User: A tryptophan sits on a helix in this site, among arginines and glutamates. The target is a type II toxin-antitoxin system RelE/ParE family toxin from Jiella, and the binder is an antibody Fv.

Target sequence: MDVVFLPRALADLGWFRRYYEQIFPDGALKARLQFEKTHQTLRDHPFAGRQAEENTREIVLGRTPFMFVYVVRNDRVEIIRVWDQRAGRSEDWP

Starting design: VH: EVQLVQSGAEVKKPGASVKVSCKASGFDDGIALFHWVRQRPGQGLEWIGWIDPDYRGKMFDPKFQGKARITVDASISTAYLELSRLRSDDTAVYYCSRFSLLYWGQGTLVTVSS VL: AVVMTQTPLSLPVTLGQPASISCKSSQSLQFRDGYNFLNWFQQRPGQSPKRLIYLASKRDSGVPDRFSGSGSGTDFTLKISRVEAEDLGVYYCWQDFTGLFTFGQGTKLEIK

Folding the sequences together gives this model.
């Protein structure tokens, strides 16, 4: 099943990359590997993430603070957020 | 040695397109974005956009939306900036950059004149 | 879009004297844990830009310690403790806090 990033998640990707470019560069390689693994997991197993509110699902990028928030459509997985789990706020990060 | 090497200068007529390349070498398994930055003659720096080399996610400054197209060929570690429907005010040096603009290419002068 | 305003736009200097450049953003660049996503760049005549400072105050490797960055939120400063001839050029601030990144207008550092 195809996995696509919606516009808000594309901005979150920019933050995910910048976090590992500036704040925690030592974790960058492992974070990339976890991102790729989780992306592939959603291609193969769209329902692998836990069910959350409003028909969304969540899957943690293992050993990172980040998760995908996504929706399963008939023909694809739509990632709506790449979310930092430590943020419990109503405002987006950059 | 970390390097970003850009393609050579281009001279174009109004209405044409141009494609600038940026080859990255010496980066260890980098997850860093490729950025493009413009500098028109005698003016400041303008961020154009970035591309994620793994997933092809992109973000553009609104004034370049529809003007600029950013692509990557990960197999040769090369990013591309394509500018369409060139006008004289697109004359500028175009830079590629990586790691939150830590590393810079040498710049590519694109001249648009009739 | 976040507007970055540098002052002054032109800064005449005497070699050996200090210089200070201000950068103000139209919204806070401060994130949790106190990180401020503000960078400073130097561009010498005829050269590509070079990053000097990231996260408002951290010097990149190889940047002389006469350069320092400070500030938080919306107000940031780049200081040069003693200007040398190789410091002449244009200095830019740049925010990479939001998804749409923006440069300041630049400050030209030139001999009086």
């Amino acid at each position: 099943m195809d996995v696509v990033f919606l516009p808000r998640a594309l901005a979150d990707l920019g933050w995910f990359r910048r976090y590992y470019e500036q704040i925690f560069p030592d974790g960058a390689l492992k974070a990339r590997l976890q991102f790729e693994k989780t992306h592939q997991t959603l291609r193969d197993h769209p329902f692998a993430g836990r069910q959350a509110e409003e028909n969304t699902r969540e899957i943690v990028l293992g050993r990172t603070p980040f998760m995908f928030v996504y929706v399963v459509r008939n023909d694809r997985v739509e990632i709506i957020r790449v979310w930092d789990q430590r943020a419990g706020r109503s405002e987006d990060w950059p | 040695e970390v390097q970003l090497v850009q393609s050579g200068a281009e001279v174009k007529k109004p209405g044409a397109s141009v494609k600038v390349s940026c080859k990255a070498s010496g980066f260890d398994d980098g997850i860093a974005l490729f950025h493009w930055v413009r500098q028109r003659p005698g003016q400041g720096l303008e961020w154009i956009g970035w591309i994620d080399p793994d997933y092809r996610g992109k973000m553009f400054d609104p004034k370049f939306q529809g003007k600029a197209r950013i692509t990557v060929d990960a197999s040769i570690s090369t990013a591309y900036l394509e500018l369409s429907r060139l006008r004289s005010d697109d004359t500028a040096v175009y830079y590629c950059s990586r790691f939150s603009l830590l590393y810079w290419g040498q710049g590519t002068l694109v001249t648009v004149s009739s | 879009a976040v507007v970055m305003t540098q002052t002054p736009l032109s800064l005449p200097v005497t070699l050996g004297q200090p210089a200070s450049i201000s950068c103000k953003s139209s919204q806070s660049l401060q994130f949790r844990d106190g990180y401020n996503f503000l960078n400073w760049f130097q561009q010498r005549p005829g050269q590509s830009p070079k990053r000097l400072i990231y996260l408002a105050s951290k010097r990149d490797s190889g940047v002389p310690d006469r350069f320092s960055g400070s500030g938080s939120g919306t107000d940031f400063t780049l200081k040069i403790s003693r200007v040398e001839a190789e410091d002449l050029g244009v200095y830019y601030c740049w925010q990479d806090f939001t998804g749409l990144f923006t440069f300041g207008q630049g400050t030209k550092l030139e001999i009086k």

How do they meet?

Reply: That tryptophan, target W15, lies against light-chain F31 and F37. Heavy-chain aspartates pair with target R17 and R32, while the CDR3 loops hydrogen-bond to target R18, E21 and Q22. Numbering runs sequentially along each chain, not by an antibody scheme. All structures and binding effects here come from a computer model's assessment of the interface, not from measurement.

User: The first step is heavy-chain Y55W, in CDR-H2. What happens?

Reply: The modelled interface deteriorates sharply. The tyrosine rests against target F5, F35 and H39, whereas the tryptophan variant cannot be placed with confidence. The larger ring may not fit that patch. The starting design remains the current lead.

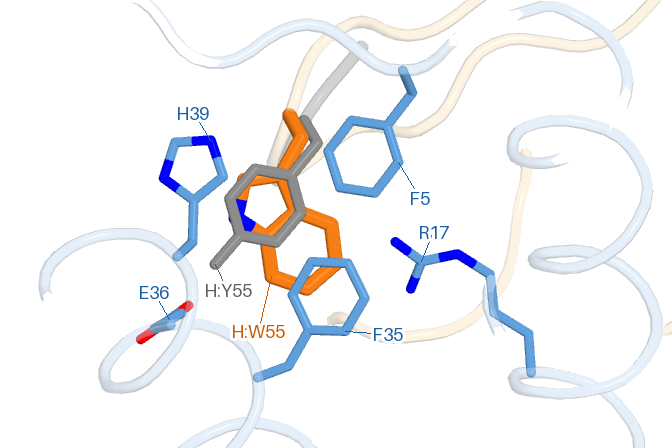
Heavy-chain Y55W near target F5, F35 and H39, with the old side chain gray, the new one orange and target residues blue. Only one of the repeated predictions is pictured each time, with dashes for its possible hydrogen bonds; the discussion ignores those that don't recur across predictions.

User: What about light-chain R32M in CDR-L1, with light-chain Y54L in the framework?

Reply: This is a poorer predicted binder and is dropped. Methionine cannot keep the arginine's salt bridge to target D84, and the tyrosine only grazes target Q22. With no reliable pose for the variant, neither substitution can be singled out.

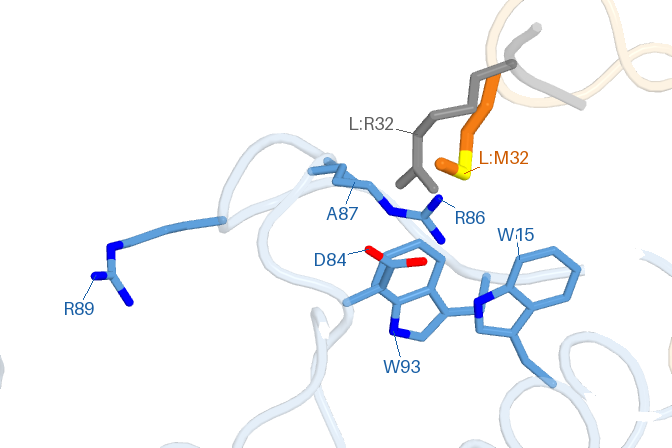
Light-chain R32M near target D84, R86 and A87.

User: And heavy-chain G30W, in CDR-H1?

Reply: Predicted binding is essentially unchanged. Glycine hardly reaches target R32, while tryptophan lies against both A28 and R32. Losses elsewhere, including light-chain R32's salt bridge to target D84, may offset that packing. The substitution is not kept.

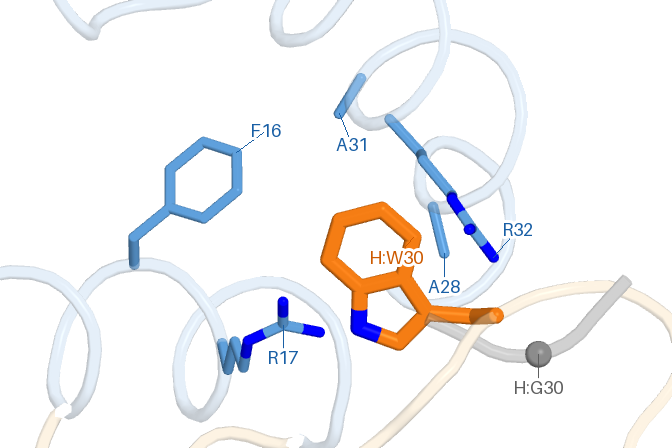
Heavy-chain G30W beside target A28 and R32.

User: What does light-chain F37W do in CDR-L1?

Reply: The modelled interface improves greatly, making this the current lead. Phenylalanine contacts target W15 and I23; tryptophan keeps both and also reaches R18 and Q22. Its broader ring probably covers this face of the helix more fully, outweighing the loss of the salt bridge between light-chain R32 and target D84.

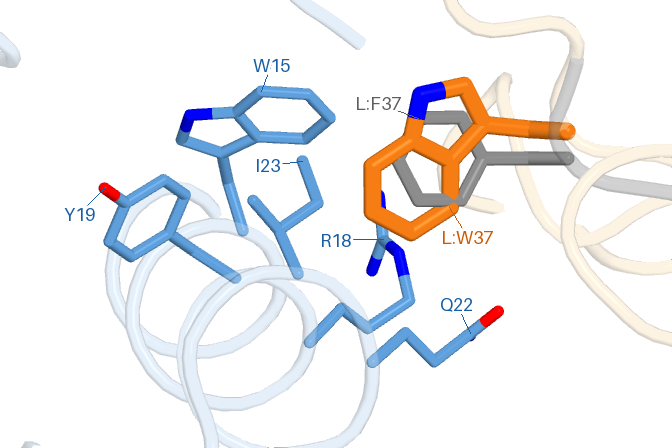
Light-chain F37W among target W15, R18, Q22 and I23.

User: Next comes heavy-chain S100K in CDR-H3, together with light-chain W37D.

Reply: The result is a far poorer predicted binder, and it is discarded. The serine hydrogen-bonds to target E21 and Q22, and the tryptophan covers the adjoining helix surface. No dependable pose emerges once they are replaced. Crowding by lysine, a charge in place of the ring, or both could be responsible.

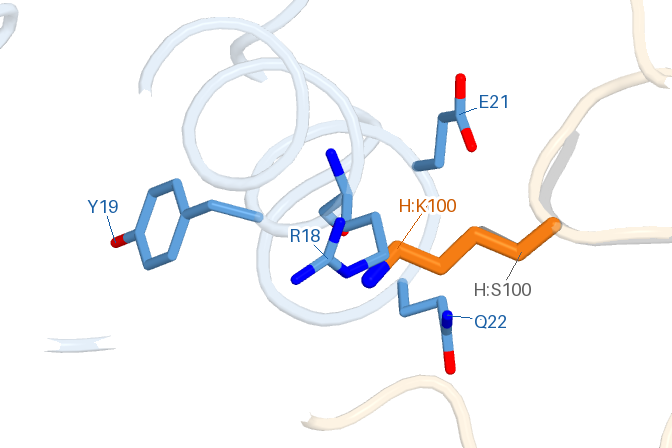
Heavy-chain S100K, laid onto the earlier design's pose, near target E21 and Q22.

User: How does light-chain D96S, in CDR-L3, fare?

Reply: It gives a better predicted binder and is carried forward. Serine gives up the aspartate's packing against target R18 but preserves the backbone hydrogen bond to it, along with the hydrogen bond to target Q22. Light-chain N39 now also bonds to that glutamine, while heavy-chain S100 stops doing so. A small neutral side chain may suit this polar network better.

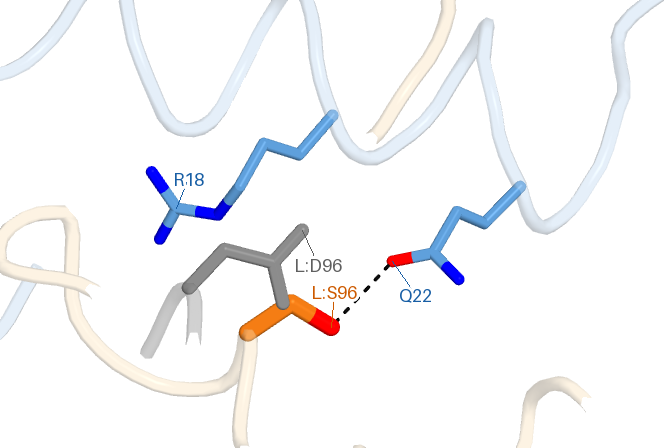
Light-chain D96S beside target R18 and Q22.

User: What follows from heavy-chain G57W, in CDR-H2?

Reply: The modelled interface deteriorates badly, so glycine stays. It only brushes target L10, whereas tryptophan contacts F5, L10, L13 and F35. However, heavy-chain D54 loses its salt bridge to target R17, and heavy-chain W50 and D52 lose packing. The new bulk seems to gain its contacts by displacing its neighbours.

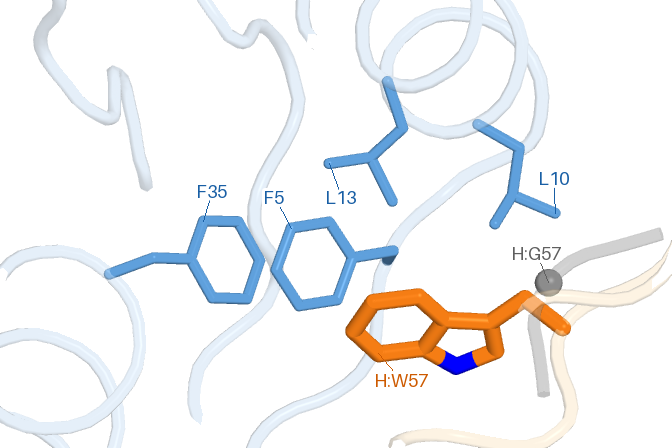
Heavy-chain G57W near target F5, L10, L13 and F35, with the old binder laid onto the new pose.

User: And light-chain F31V, in CDR-L1?

Reply: That makes a much poorer predicted binder, and the current lead stands. Phenylalanine spans target W15, R86, A87 and W93, linking the helix to the C-terminal loop. Valine reaches only W93 on the target and is presumably too short to bridge them.

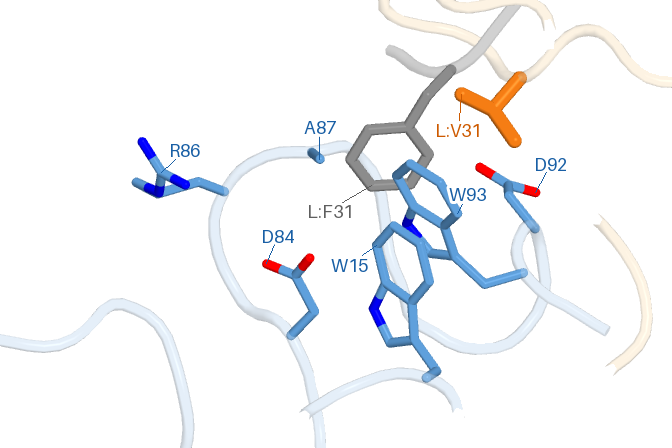
Light-chain F31V among target W15, R86, A87 and W93.

User: Suppose light-chain F31Y is combined with heavy-chain D54E in CDR-H2.

Reply: The modelled interface deteriorates, and neither is kept. Tyrosine retains most of the ring's packing and adds hydrogen bonds to target D84 and the A87 backbone. Glutamate keeps the salt bridge to target R17, loses the one to R32 and sits near the like-charged E36. That could be the cost, but the step does not separate the substitutions.

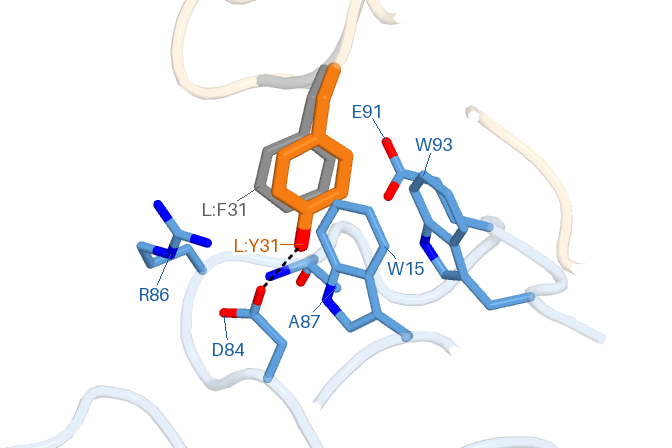
Light-chain F31Y near target W15, D84, A87 and W93.

User: What about heavy-chain I31A in CDR-H1, with light-chain F101Q in CDR-L3?

Reply: Together they yield a better predicted binder, which becomes the current lead. The isoleucine by now only skims target R32; alanine packs against it and makes a backbone hydrogen bond to target R17, perhaps because the loop can settle closer. Glutamine gives up most of the phenylalanine's contact with target R18. The credit belongs to the pair.

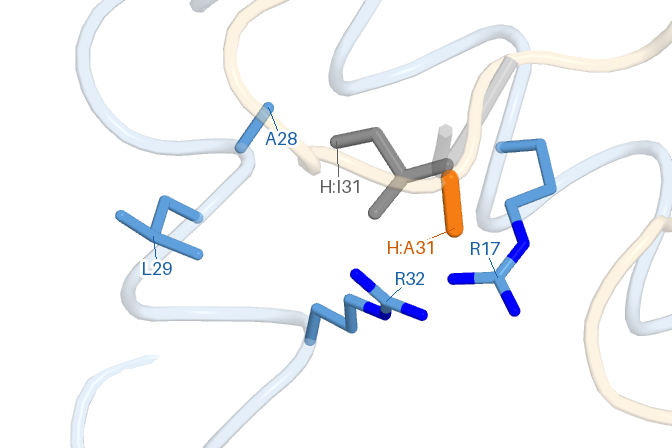
Heavy-chain I31A beside target R17 and R32.

User: The next step pairs light-chain W37I with light-chain T98D, in CDR-L3.

Reply: The modelled interface deteriorates, so both are left behind. Isoleucine holds target W15 and I23 but lacks the tryptophan's reach to R18 and Q22. Light-chain position 98 makes only glancing contact either way. Lost ring coverage is a plausible cause, though it is not isolated here.

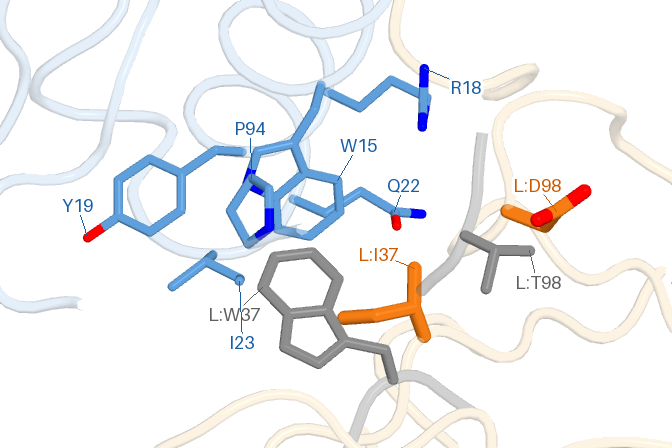
Light-chain W37I and T98D near target W15, R18, Q22, I23 and P94.

User: What does heavy-chain A31D do?

Reply: It is a poorer predicted binder, and alanine stays. Aspartate keeps the backbone hydrogen bond to target R17 and adds a salt bridge to target R32, while heavy-chain D52 and F99 lose some packing. These contacts do not clearly explain the result.

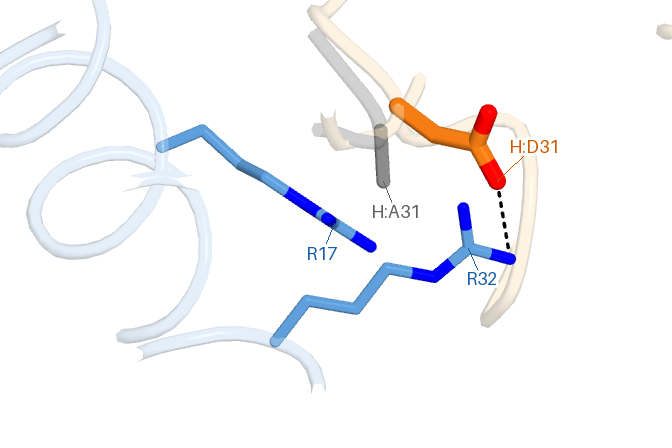
Heavy-chain A31D beside target R17 and R32.

User: And heavy-chain Y55L with heavy-chain S100K?

Reply: The modelled interface deteriorates severely, and the pair is dropped. In the current lead, the tyrosine contacts target F5, L13 and F35 and hydrogen-bonds to E36, while the serine bonds to target E21. Both hydroxyls disappear, along with the ring, but the variant's placement is too uncertain to show what matters most.

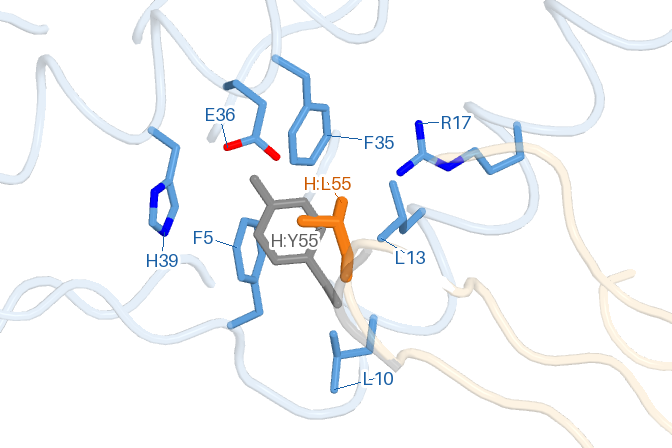
Heavy-chain Y55L, laid onto the earlier design's pose, near target F5, L13, F35 and E36.

User: How about heavy-chain L33N, in CDR-H1?

Reply: A poorer predicted binder results, so leucine is retained. Both residues lie against target R17 and make a backbone hydrogen bond to target E21, leaving no evident local cause. Farther away, light-chain R32 loses a salt bridge to target E91.

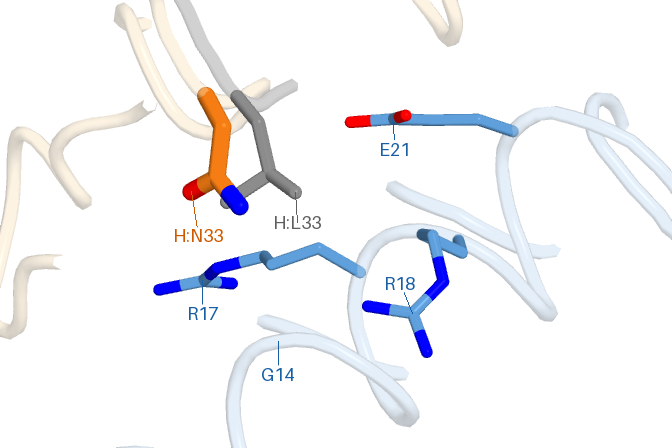
Heavy-chain L33N near target R17 and E21.

User: What happens with light-chain F97L, in CDR-L3?

Reply: The modelled interface holds about level. Leucine reproduces the packing against target W15 and the backbone hydrogen bond to target R18, suggesting that an aromatic ring is optional here. The current lead keeps phenylalanine.

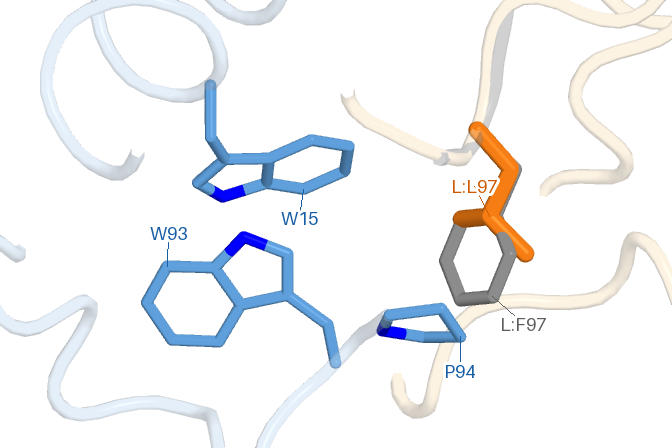
Light-chain F97L near target W15, W93 and P94.

User: And heavy-chain A31Y alongside heavy-chain S100K?

Reply: This is a far poorer predicted binder and is not adopted. Large side chains replace the alanine against target R32 and the serine against target E21 and Q22, and no trustworthy pose results. Every variant with this lysine fares similarly, which casts suspicion on it, although it never appears alone.

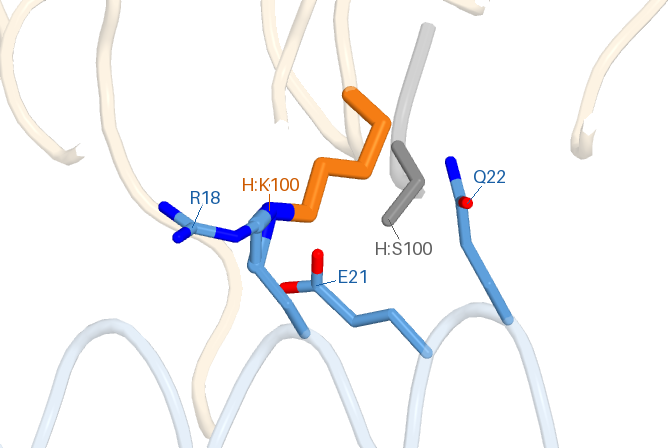
Heavy-chain S100K near target R18, E21 and Q22.

User: What does heavy-chain Y55Q do by itself?

Reply: The modelled interface deteriorates steeply, so tyrosine stays. The variant has no convincing placement. Glutamine could in principle hydrogen-bond to target E36, but it probably cannot replace a ring against the hydrophobic F5, L13 and F35.

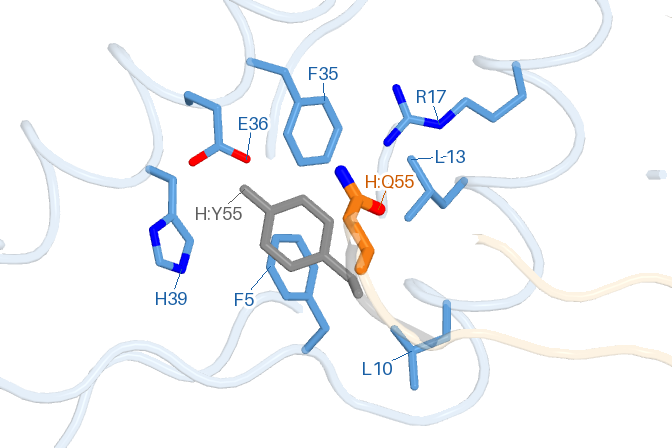
Heavy-chain Y55Q, laid onto the earlier design's pose, near target F5, L13, F35 and E36.

User: And heavy-chain F99L, in CDR-H3?

Reply: Predicted binding is much the same, and the current lead is unchanged. Phenylalanine touches target E21 and P25, while leucine touches only E21, so the proline contact appears dispensable.

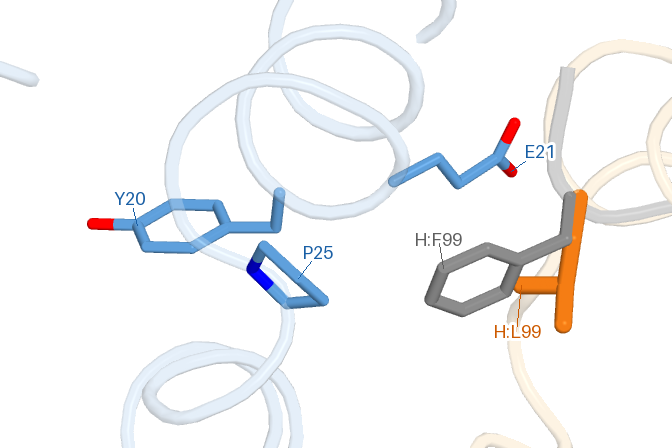
Heavy-chain F99L near target E21 and P25.

User: Which design comes out best overall?

Reply: The one carrying heavy-chain I31A with light-chain F37W, D96S and F101Q. It is a far better predicted binder than the start, and its interface is modelled with confidence.

Final design: VH: EVQLVQSGAEVKKPGASVKVSCKASGFDDGAALFHWVRQRPGQGLEWIGWIDPDYRGKMFDPKFQGKARITVDASISTAYLELSRLRSDDTAVYYCSRFSLLYWGQGTLVTVSS VL: AVVMTQTPLSLPVTLGQPASISCKSSQSLQFRDGYNWLNWFQQRPGQSPKRLIYLASKRDSGVPDRFSGSGSGTDFTLKISRVEAEDLGVYYCWQSFTGLQTFGQGTKLEIK

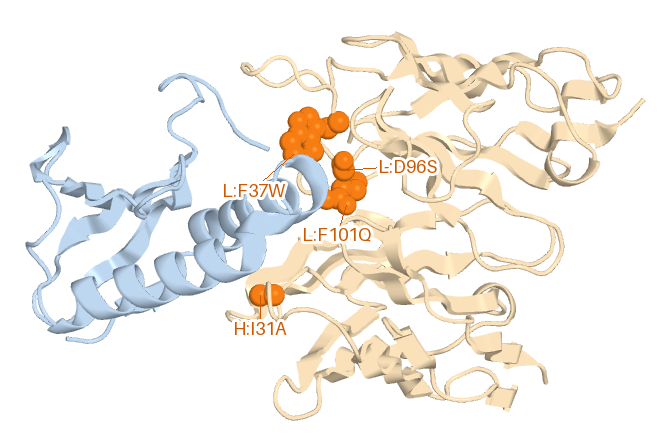
The final complex, with the target pale blue, the binder pale orange and side chains that differ from the start as orange spheres.

User: So what does this target want from a binder?

Reply: The predictions favor aromatic rings sized to their sites: tryptophan at light-chain 37 across target W15, R18, Q22 and I23; phenylalanine at light-chain 31 between target W15 and the C-terminal loop; and tyrosine at heavy-chain 55 against target F5, L13 and F35.

Around these, they favor compact polar residues, with serine at light-chain 96 and heavy-chain 100 for target R18, E21 and Q22. The best design also keeps heavy-chain D52 and D54 paired with target R17, the latter with R32 too. Heavy-chain 33 does better as leucine than asparagine, and alanine at heavy-chain 31 is favored in combination with glutamine at light-chain 101. Light-chain 97 and heavy-chain 99 each accept phenylalanine or leucine.

The predictions argue against shrinking the rings at light-chain 31 and 37, putting tryptophan or glutamine at heavy-chain 55, adding bulk at heavy-chain 57 and, less certainly, placing lysine at heavy-chain 100. Even a new salt bridge, as from aspartate at heavy-chain 31, can come with weaker predicted binding, so each added contact needs weighing against what the rest of the interface loses.